The target is a DUF3107 domain-containing protein, possibly just one domain of it.

Target sequence: MPSTTTIDIHVEDRQILDERLDAAVKDLQEAAMLTGTHGIIVTRNRPGSYTATLSEQVPFGMTREIIL

Starting nanobody, numbered sequentially along the chain: QVQLVESGGGSVQAGGSLRLSCAASGNISILYMMGWFRQGPGKEREGVASIVLSDGKTYYTDSVKGRFTISQDNAKNTIYLQMNSLKPEDTAMYFCAGRDKNPWGNSNPGEGLYWGRGTQVTVSS

This is the structural model for those sequences.
Amino acid sequence: MPSTTTIDIHVEDRQILDERLDAAVKDLQEAAMLTGTHGIIVTRNRPGSYTATLSEQVPFGMTREIIL
Amino acid sequence: QVQLVESGGGSVQAGGSLRLSCAASGNISILYMMGWFRQGPGKEREGVASIVLSDGKTYYTDSVKGRFTISQDNAKNTIYLQMNSLKPEDTAMYFCAGRDKNPWGNSNPGEGLYWGRGTQVTVSS
Repeated sequence: MPSTTTIDIHVEDRQILDERLDAAVKDLQEAAMLTGTHGIIVTRNRPGSYTATLSEQVPFGMTREIIL
Repeated sequence: QVQLVESGGGSVQAGGSLRLSCAASGNISILYMMGWFRQGPGKEREGVASIVLSDGKTYYTDSVKGRFTISQDNAKNTIYLQMNSLKPEDTAMYFCAGRDKNPWGNSNPGEGLYWGRGTQVTVSS
């Protein structure tokens, strides 16, 4: 099992935010392919603040967004 | 829809080599990554090797590093797994998998992830 990977993103500019989120999710997808046991959770903590992480609670192949 | 078709499986003695192929067809422009998974007798399915189609970055599970090589032929929409120095523990059903580019649109389990039917690899002592 690869190391659990969590990526925090704190950016107010919408274009930069979208680019950083897409990059983060792609990195996590690559890590998830190593075992095939984790999906991805992307949490919006507040505007401009996101956390993306691998989770066994989400089926491999899925990405779930949570807005707090 | 994306279809993935594996080929190249078979039986080989330990120390031998095999080359697996996986041809992708259909709406292949949606794919971001492709890779190989395997499931041996009495074991859970595990990742073996994967490749990011746009830039060719590769990943391997530790047990196959130095022995297996994943590669792609973009003109044929095909990936390969060159398996050298095969061991009996490499015996498994090998599955090709594809991952689409859209991580945000996957509402159902298995959506955006595509599997082939598998090809059997058997390595005898």

All structures and binding outcomes here come from computer predictions, not from measurements.

What does Leu113Thr, in the binder's CDR3, do to the starting design?

Result: The variant is predicted to bind more weakly. A hydrophobic side chain becomes smaller and more polar, but neither design has a reliable pose, so contacts cannot explain the drop. The starting design remains the current lead.

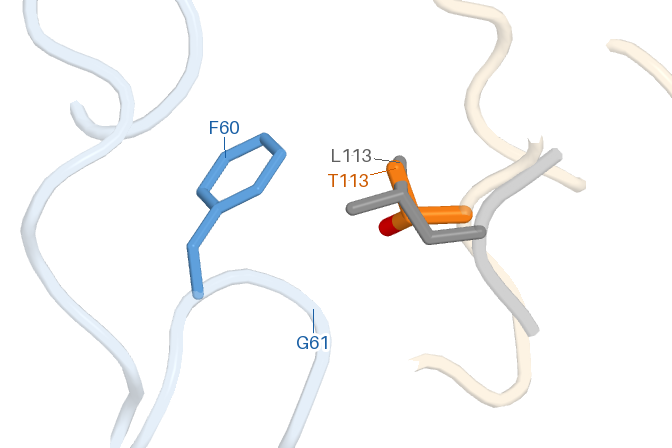
Leu113Thr near target Phe60 and Gly61, with the old side chain in gray, the new one in orange and target residues in blue. The close-ups each come from a single predicted structure, whose polar contacts are dashed; the text counts only contacts that most of the models share.

How does Asn106Tyr, also in CDR3, compare with the current lead?

Result: Predicted binding is about the same. Trading a small amide for an aromatic ring leaves the nanobody's placement uncertain, and the mutation is not kept.

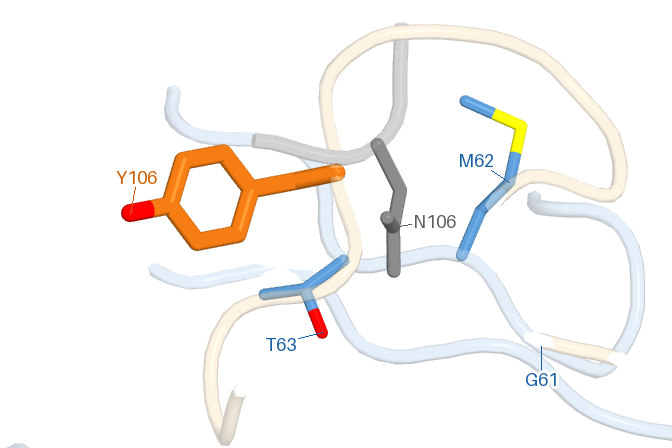
Asn106Tyr with target Gly61, Met62 and Thr63.

What follows from Met34Phe in the binder's CDR1?

Result: Computed binding hardly moves. The new ring only grazes target Met33, and the methionine it replaces has no dependable pose for comparison. The current lead stands.

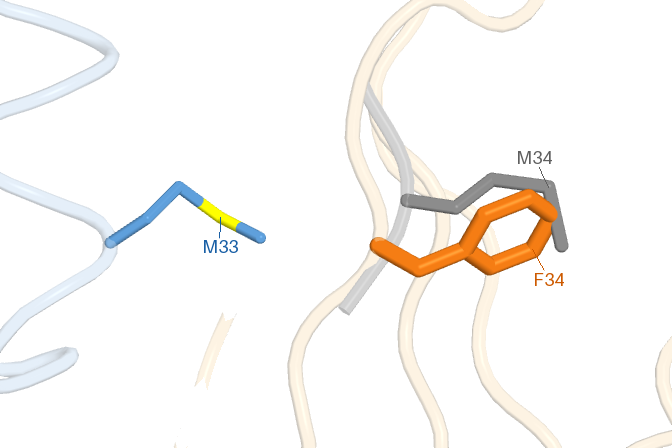
Met34Phe beside target Met33.

How does the binder respond to Tyr59His in CDR2?

Result: The mutation is expected neither to help nor to hurt. With either the phenol or the smaller imidazole ring, the pose is too uncertain to assign contacts. Tyr59 stays.

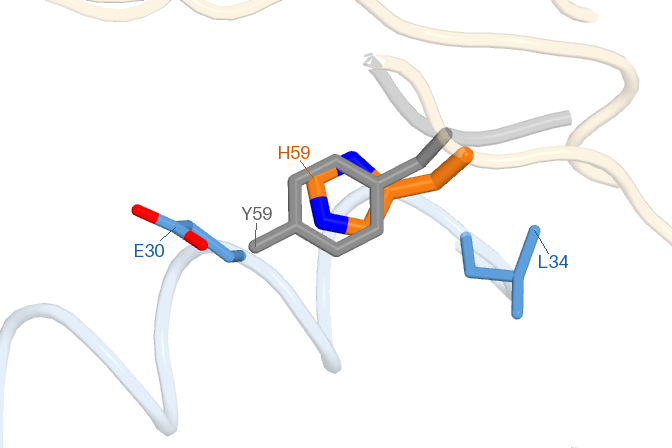
Tyr59His with target Glu30 and Leu34.

What happens with Leu113Trp in CDR3?

Result: Computed binding goes down, again without a trustworthy pose. Both a smaller polar residue and a larger aromatic one fall short of leucine, which suggests that its size and shape suit this position. Leu113 is retained.

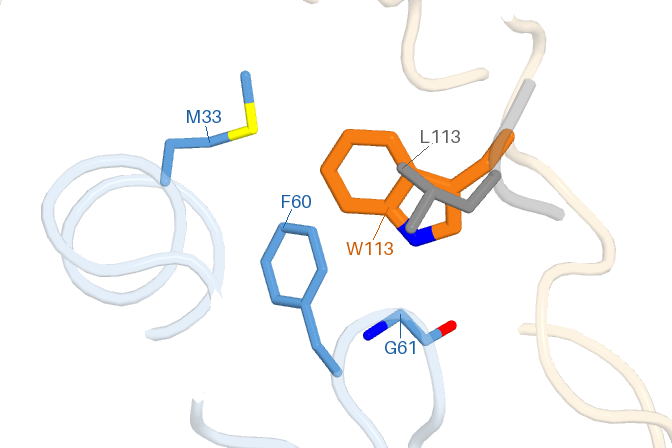
Leu113Trp with target Met33, Phe60 and Gly61.

What is the effect of Tyr59Arg in CDR2?

Result: Predicted binding is essentially unchanged. Replacing the ring with a long, positively charged side chain does not settle the pose, so the starting design is still the current lead.

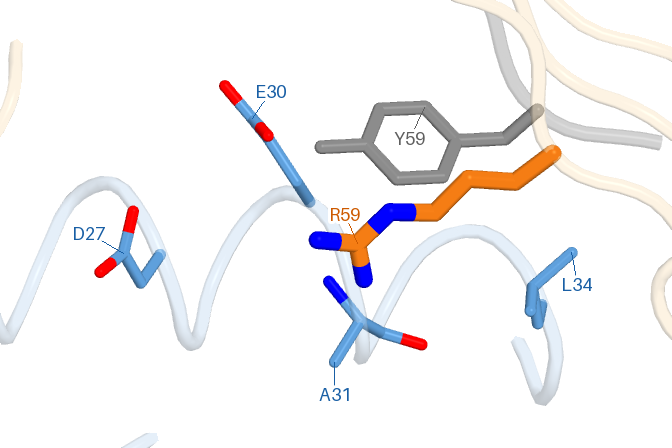
Tyr59Arg with target Asp27, Glu30, Ala31 and Leu34.

How does Arg99Leu in CDR3 fare?

Result: This variant is predicted to bind far more tightly. Where the arginine version has no reliable placement, Leu99 rests against Gln29 and Met33 on a target helix. A compact hydrophobic side chain probably fits against the methionine without the cost of burying a charge. The variant becomes the current lead.

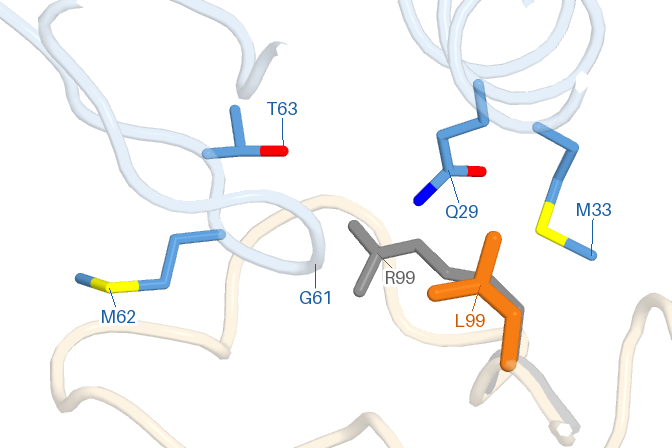
Arg99Leu with target Gln29, Met33, Gly61, Met62 and Thr63.

With Leu99 in place, what does Ser50Val in CDR2 do?

Result: It is predicted to weaken binding greatly. Ser50 sits against target Met33, whereas with valine the complex no longer has a credible pose. Although valine is more hydrophobic, its branched side chain may be too bulky for the space. Ser50 stays.

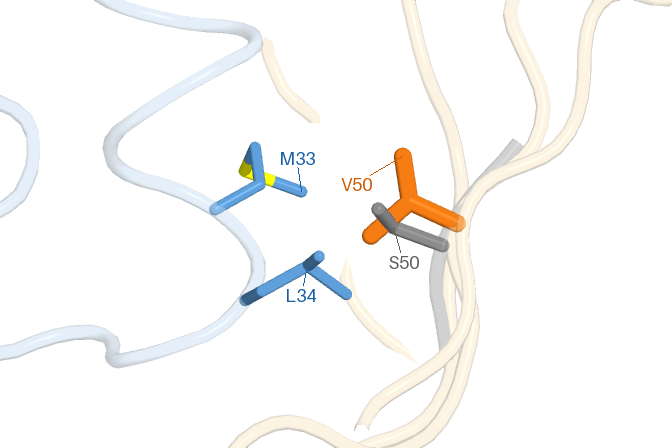
Ser50Val with target Met33 and Leu34.

What comes of Lys57Tyr in CDR2?

Result: Predicted binding is much weaker. Lys57 only brushes target Glu30, yet with tyrosine the whole pose becomes uncertain. So light a contact does not fully explain the drop, though a positive charge near the glutamate may matter. The current lead keeps its lysine.

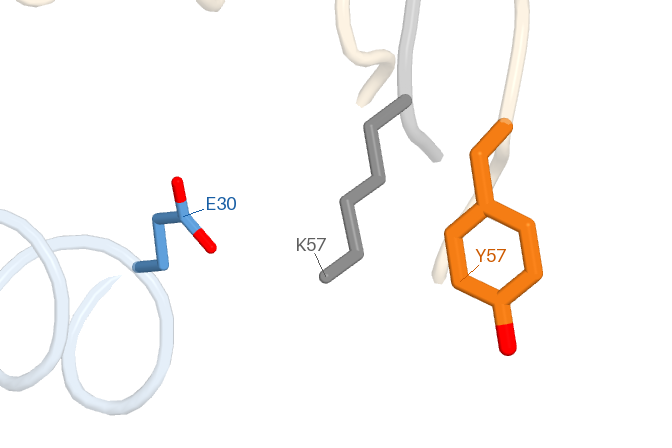
Lys57Tyr near target Glu30.

How does Leu99Glu in CDR3 compare?

Result: The mutation is expected to hurt binding and is not kept. Glu99 still lies against target Gln29 and Met33, but binder Pro109 loses its contact with target Met62. Since leucine outperforms both arginine and glutamate, this site seems to prefer a nonpolar side chain to either charge.

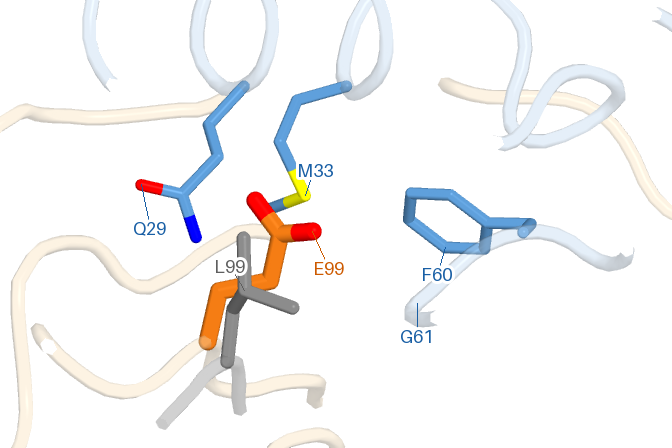
Leu99Glu with target Gln29, Met33, Phe60 and Gly61.

What does Val52Arg in CDR2 change?

Result: Computed binding goes down. Arg52 preserves the valine's packing against target Glu30 and adds a salt bridge to it, but binder Tyr59 stops packing against target Glu30 and Leu34. The longer side chain may crowd its neighbor, costing more than the charge pair returns. Val52 remains.

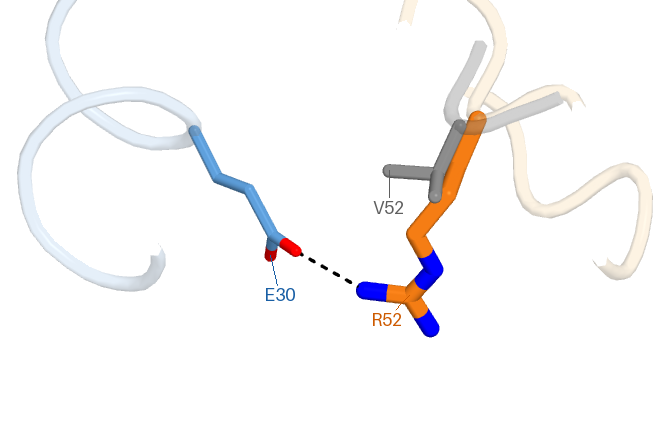
Val52Arg beside target Glu30.

What is the outcome of Ser50Thr in CDR2?

Result: The variant is predicted to bind more weakly and is set aside. Thr50 touches target Met33 as serine does, and binder Gly47 even gains a backbone-to-backbone hydrogen bond with target Leu34. Threonine and valine both branch close to the backbone, so tight space is a plausible common cause. Threonine's hydroxyl may be why it loses less.

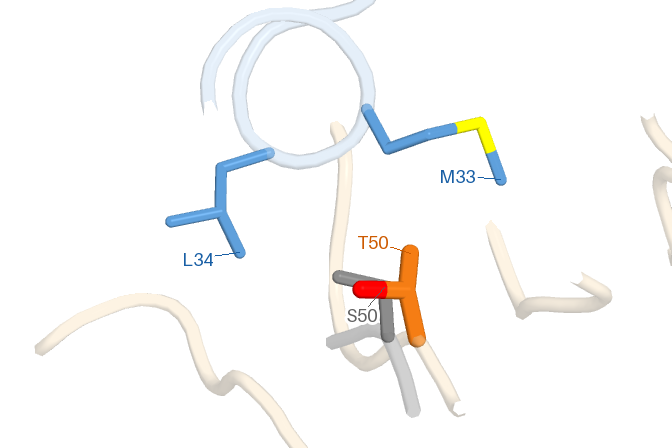
Ser50Thr with target Met33 and Leu34.

How does Asn102Gly in CDR3 affect the current lead?

Result: It is predicted to strengthen binding and is carried forward. Asn102 has no consistent contact with the target, and Gly102 only skims target Gln29. Meanwhile, binder Pro103 and Pro109 lose their packing against target Val25 and Met62, respectively. These contacts do not account for the gain, but glycine may let the loop adopt a more comfortable shape.

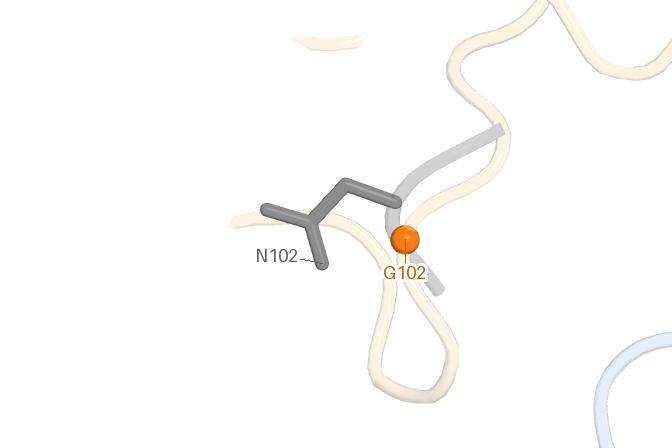
Asn102Gly, with no target residue near enough to be drawn.

What happens when Asp100Gly is added in CDR3?

Result: Predicted binding is stronger, making this the current lead. Asp100 makes only glancing contact with target Gln29, whereas Gly100 hydrogen bonds to it through the backbone. Removing the charged side chain may help the loop present its backbone to the helix. The gain comes despite the loss of a salt bridge between binder Lys57 and target Glu30.

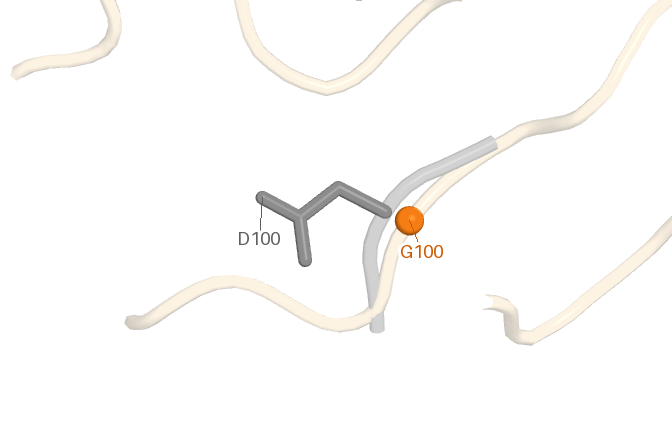
Asp100Gly, with no target residue within drawing range.

What does Gly100Ser do at the same position?

Result: Computed binding holds about level. Ser100 makes the same backbone hydrogen bond to target Gln29, which suggests that a small, uncharged residue is enough and glycine itself is not essential. The current lead keeps Gly100.

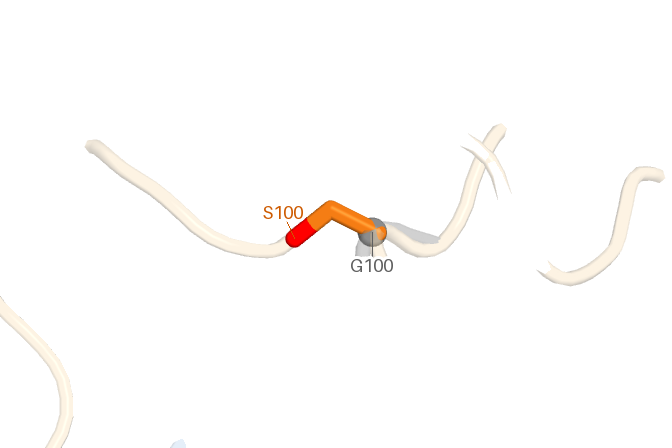
Gly100Ser, shown without target residues because none is close enough.

How does Gly105Gln in CDR3 turn out?

Result: Computed binding goes up, and the variant becomes the current lead. Gly105 has only a faint contact with target Thr63, while Gln105 lies against Asp22 and Lys26 on the target helix. Its long, neutral, polar side chain plausibly suits a surface bearing both charges. Other contacts may contribute too: binder Tyr32 now packs against target Gln29, binder Leu99 reaches target Gly61, and binder Lys57 regains its salt bridge with target Glu30.

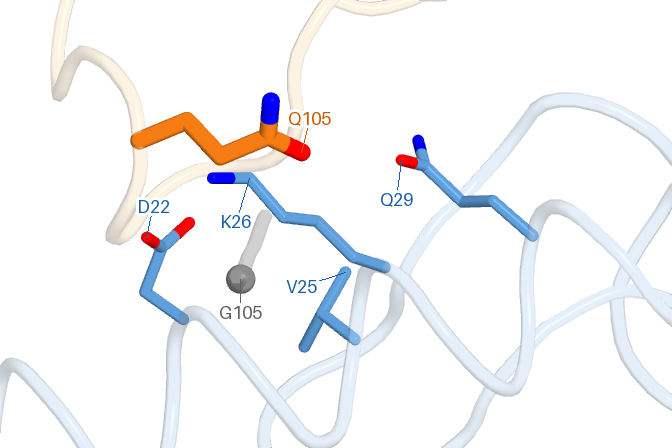
Gly105Gln, with the old binder laid onto the new pose, near target Asp22, Val25, Lys26 and Gln29.

What is the effect of Lys57Arg in CDR2?

Result: Predicted binding is much the same, and Lys57 stays. Arginine forms a salt bridge with target Glu30 just as lysine does. Together with the tyrosine variant, this suggests that positive charge matters more here than which residue supplies it.

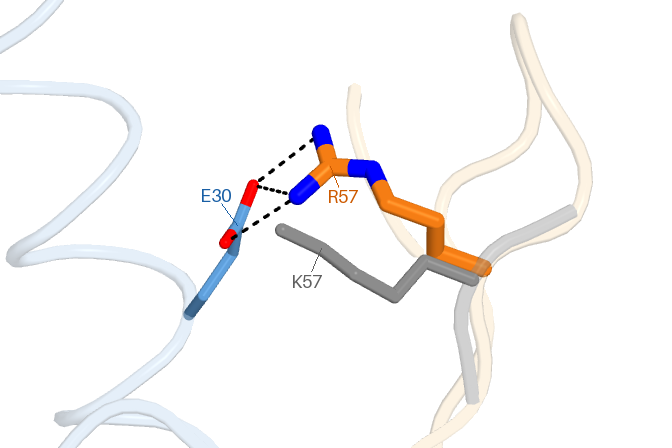
Lys57Arg with target Glu30.

What follows from Tyr59Phe in CDR2?

Result: The variant is predicted to bind about as tightly as the current lead. Without the hydroxyl, the ring still rests on target Glu30 but gives up the hydrogen bond to it and the contact with target Leu34. Binder Tyr32 also stops packing against Glu30. These contacts apparently add little overall, but the mutation offers no gain and is not kept.

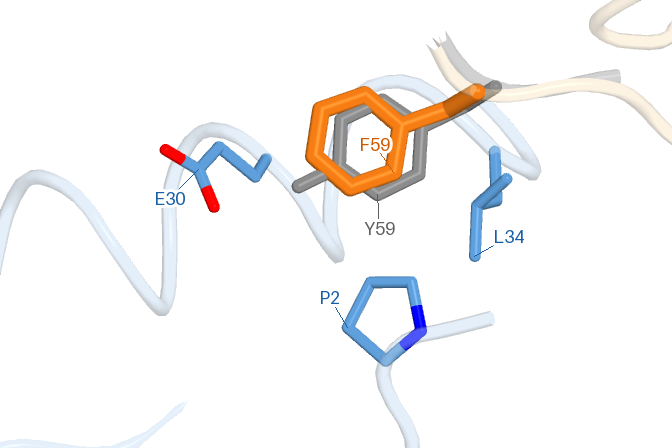
Tyr59Phe with target Pro2, Glu30 and Leu34.

The best design overall is Arg99Leu/Asp100Gly/Asn102Gly/Gly105Gln, with all four mutations in CDR3. It is predicted to bind far more tightly than the starting nanobody, and its interface is modelled with confidence.

Final sequence: QVQLVESGGGSVQAGGSLRLSCAASGNISILYMMGWFRQGPGKEREGVASIVLSDGKTYYTDSVKGRFTISQDNAKNTIYLQMNSLKPEDTAMYFCAGLGKGPWQNSNPGEGLYWGRGTQVTVSS

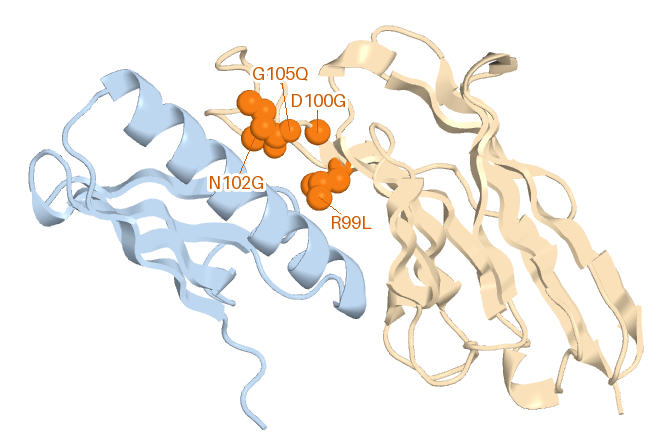
The whole final complex, with the target in pale blue, the binder in pale orange and side chains that differ from the start as orange spheres.

What, then, does this target want from a binder? The predictions favor nonpolar coverage of target Met33 and Phe60, bordered by polar contacts. Binder Leu99, the source of the largest predicted gain, covers target Gln29, Met33 and Gly61. The binder's own Met33, Phe37 and Ser50 also meet the target's Met33, while binder Phe37, Leu113 and Trp115 gather against target Phe60. Leucine is the preferred residue among those tried at 99 and 113, and serine at 50.

Around target Glu30, the predictions favor lysine or arginine at binder position 57 and the compact valine at 52. Position 59 accepts tyrosine or phenylalanine, and binder Tyr32 supplies a further hydrogen bond to the glutamate.

In CDR3, they favor a small, uncharged residue at 100 whose backbone can bond to target Gln29, glycine at 102, and glutamine at 105 against target Asp22 and Lys26. Binder Trp104 spans target Leu21, Asp22, Val25, Val42 and Glu65, and binder Pro103 and Glu111 meet target Thr63, though no variant tests these three positions.

The predictions argue against a charge at binder position 99, aspartate at 100, branched side chains at 50, arginine at 52, tyrosine at 57, and threonine or tryptophan at 113. An extra salt bridge or hydrogen bond is no guarantee of stronger predicted binding, so judge each one alongside the fit of the residues around it.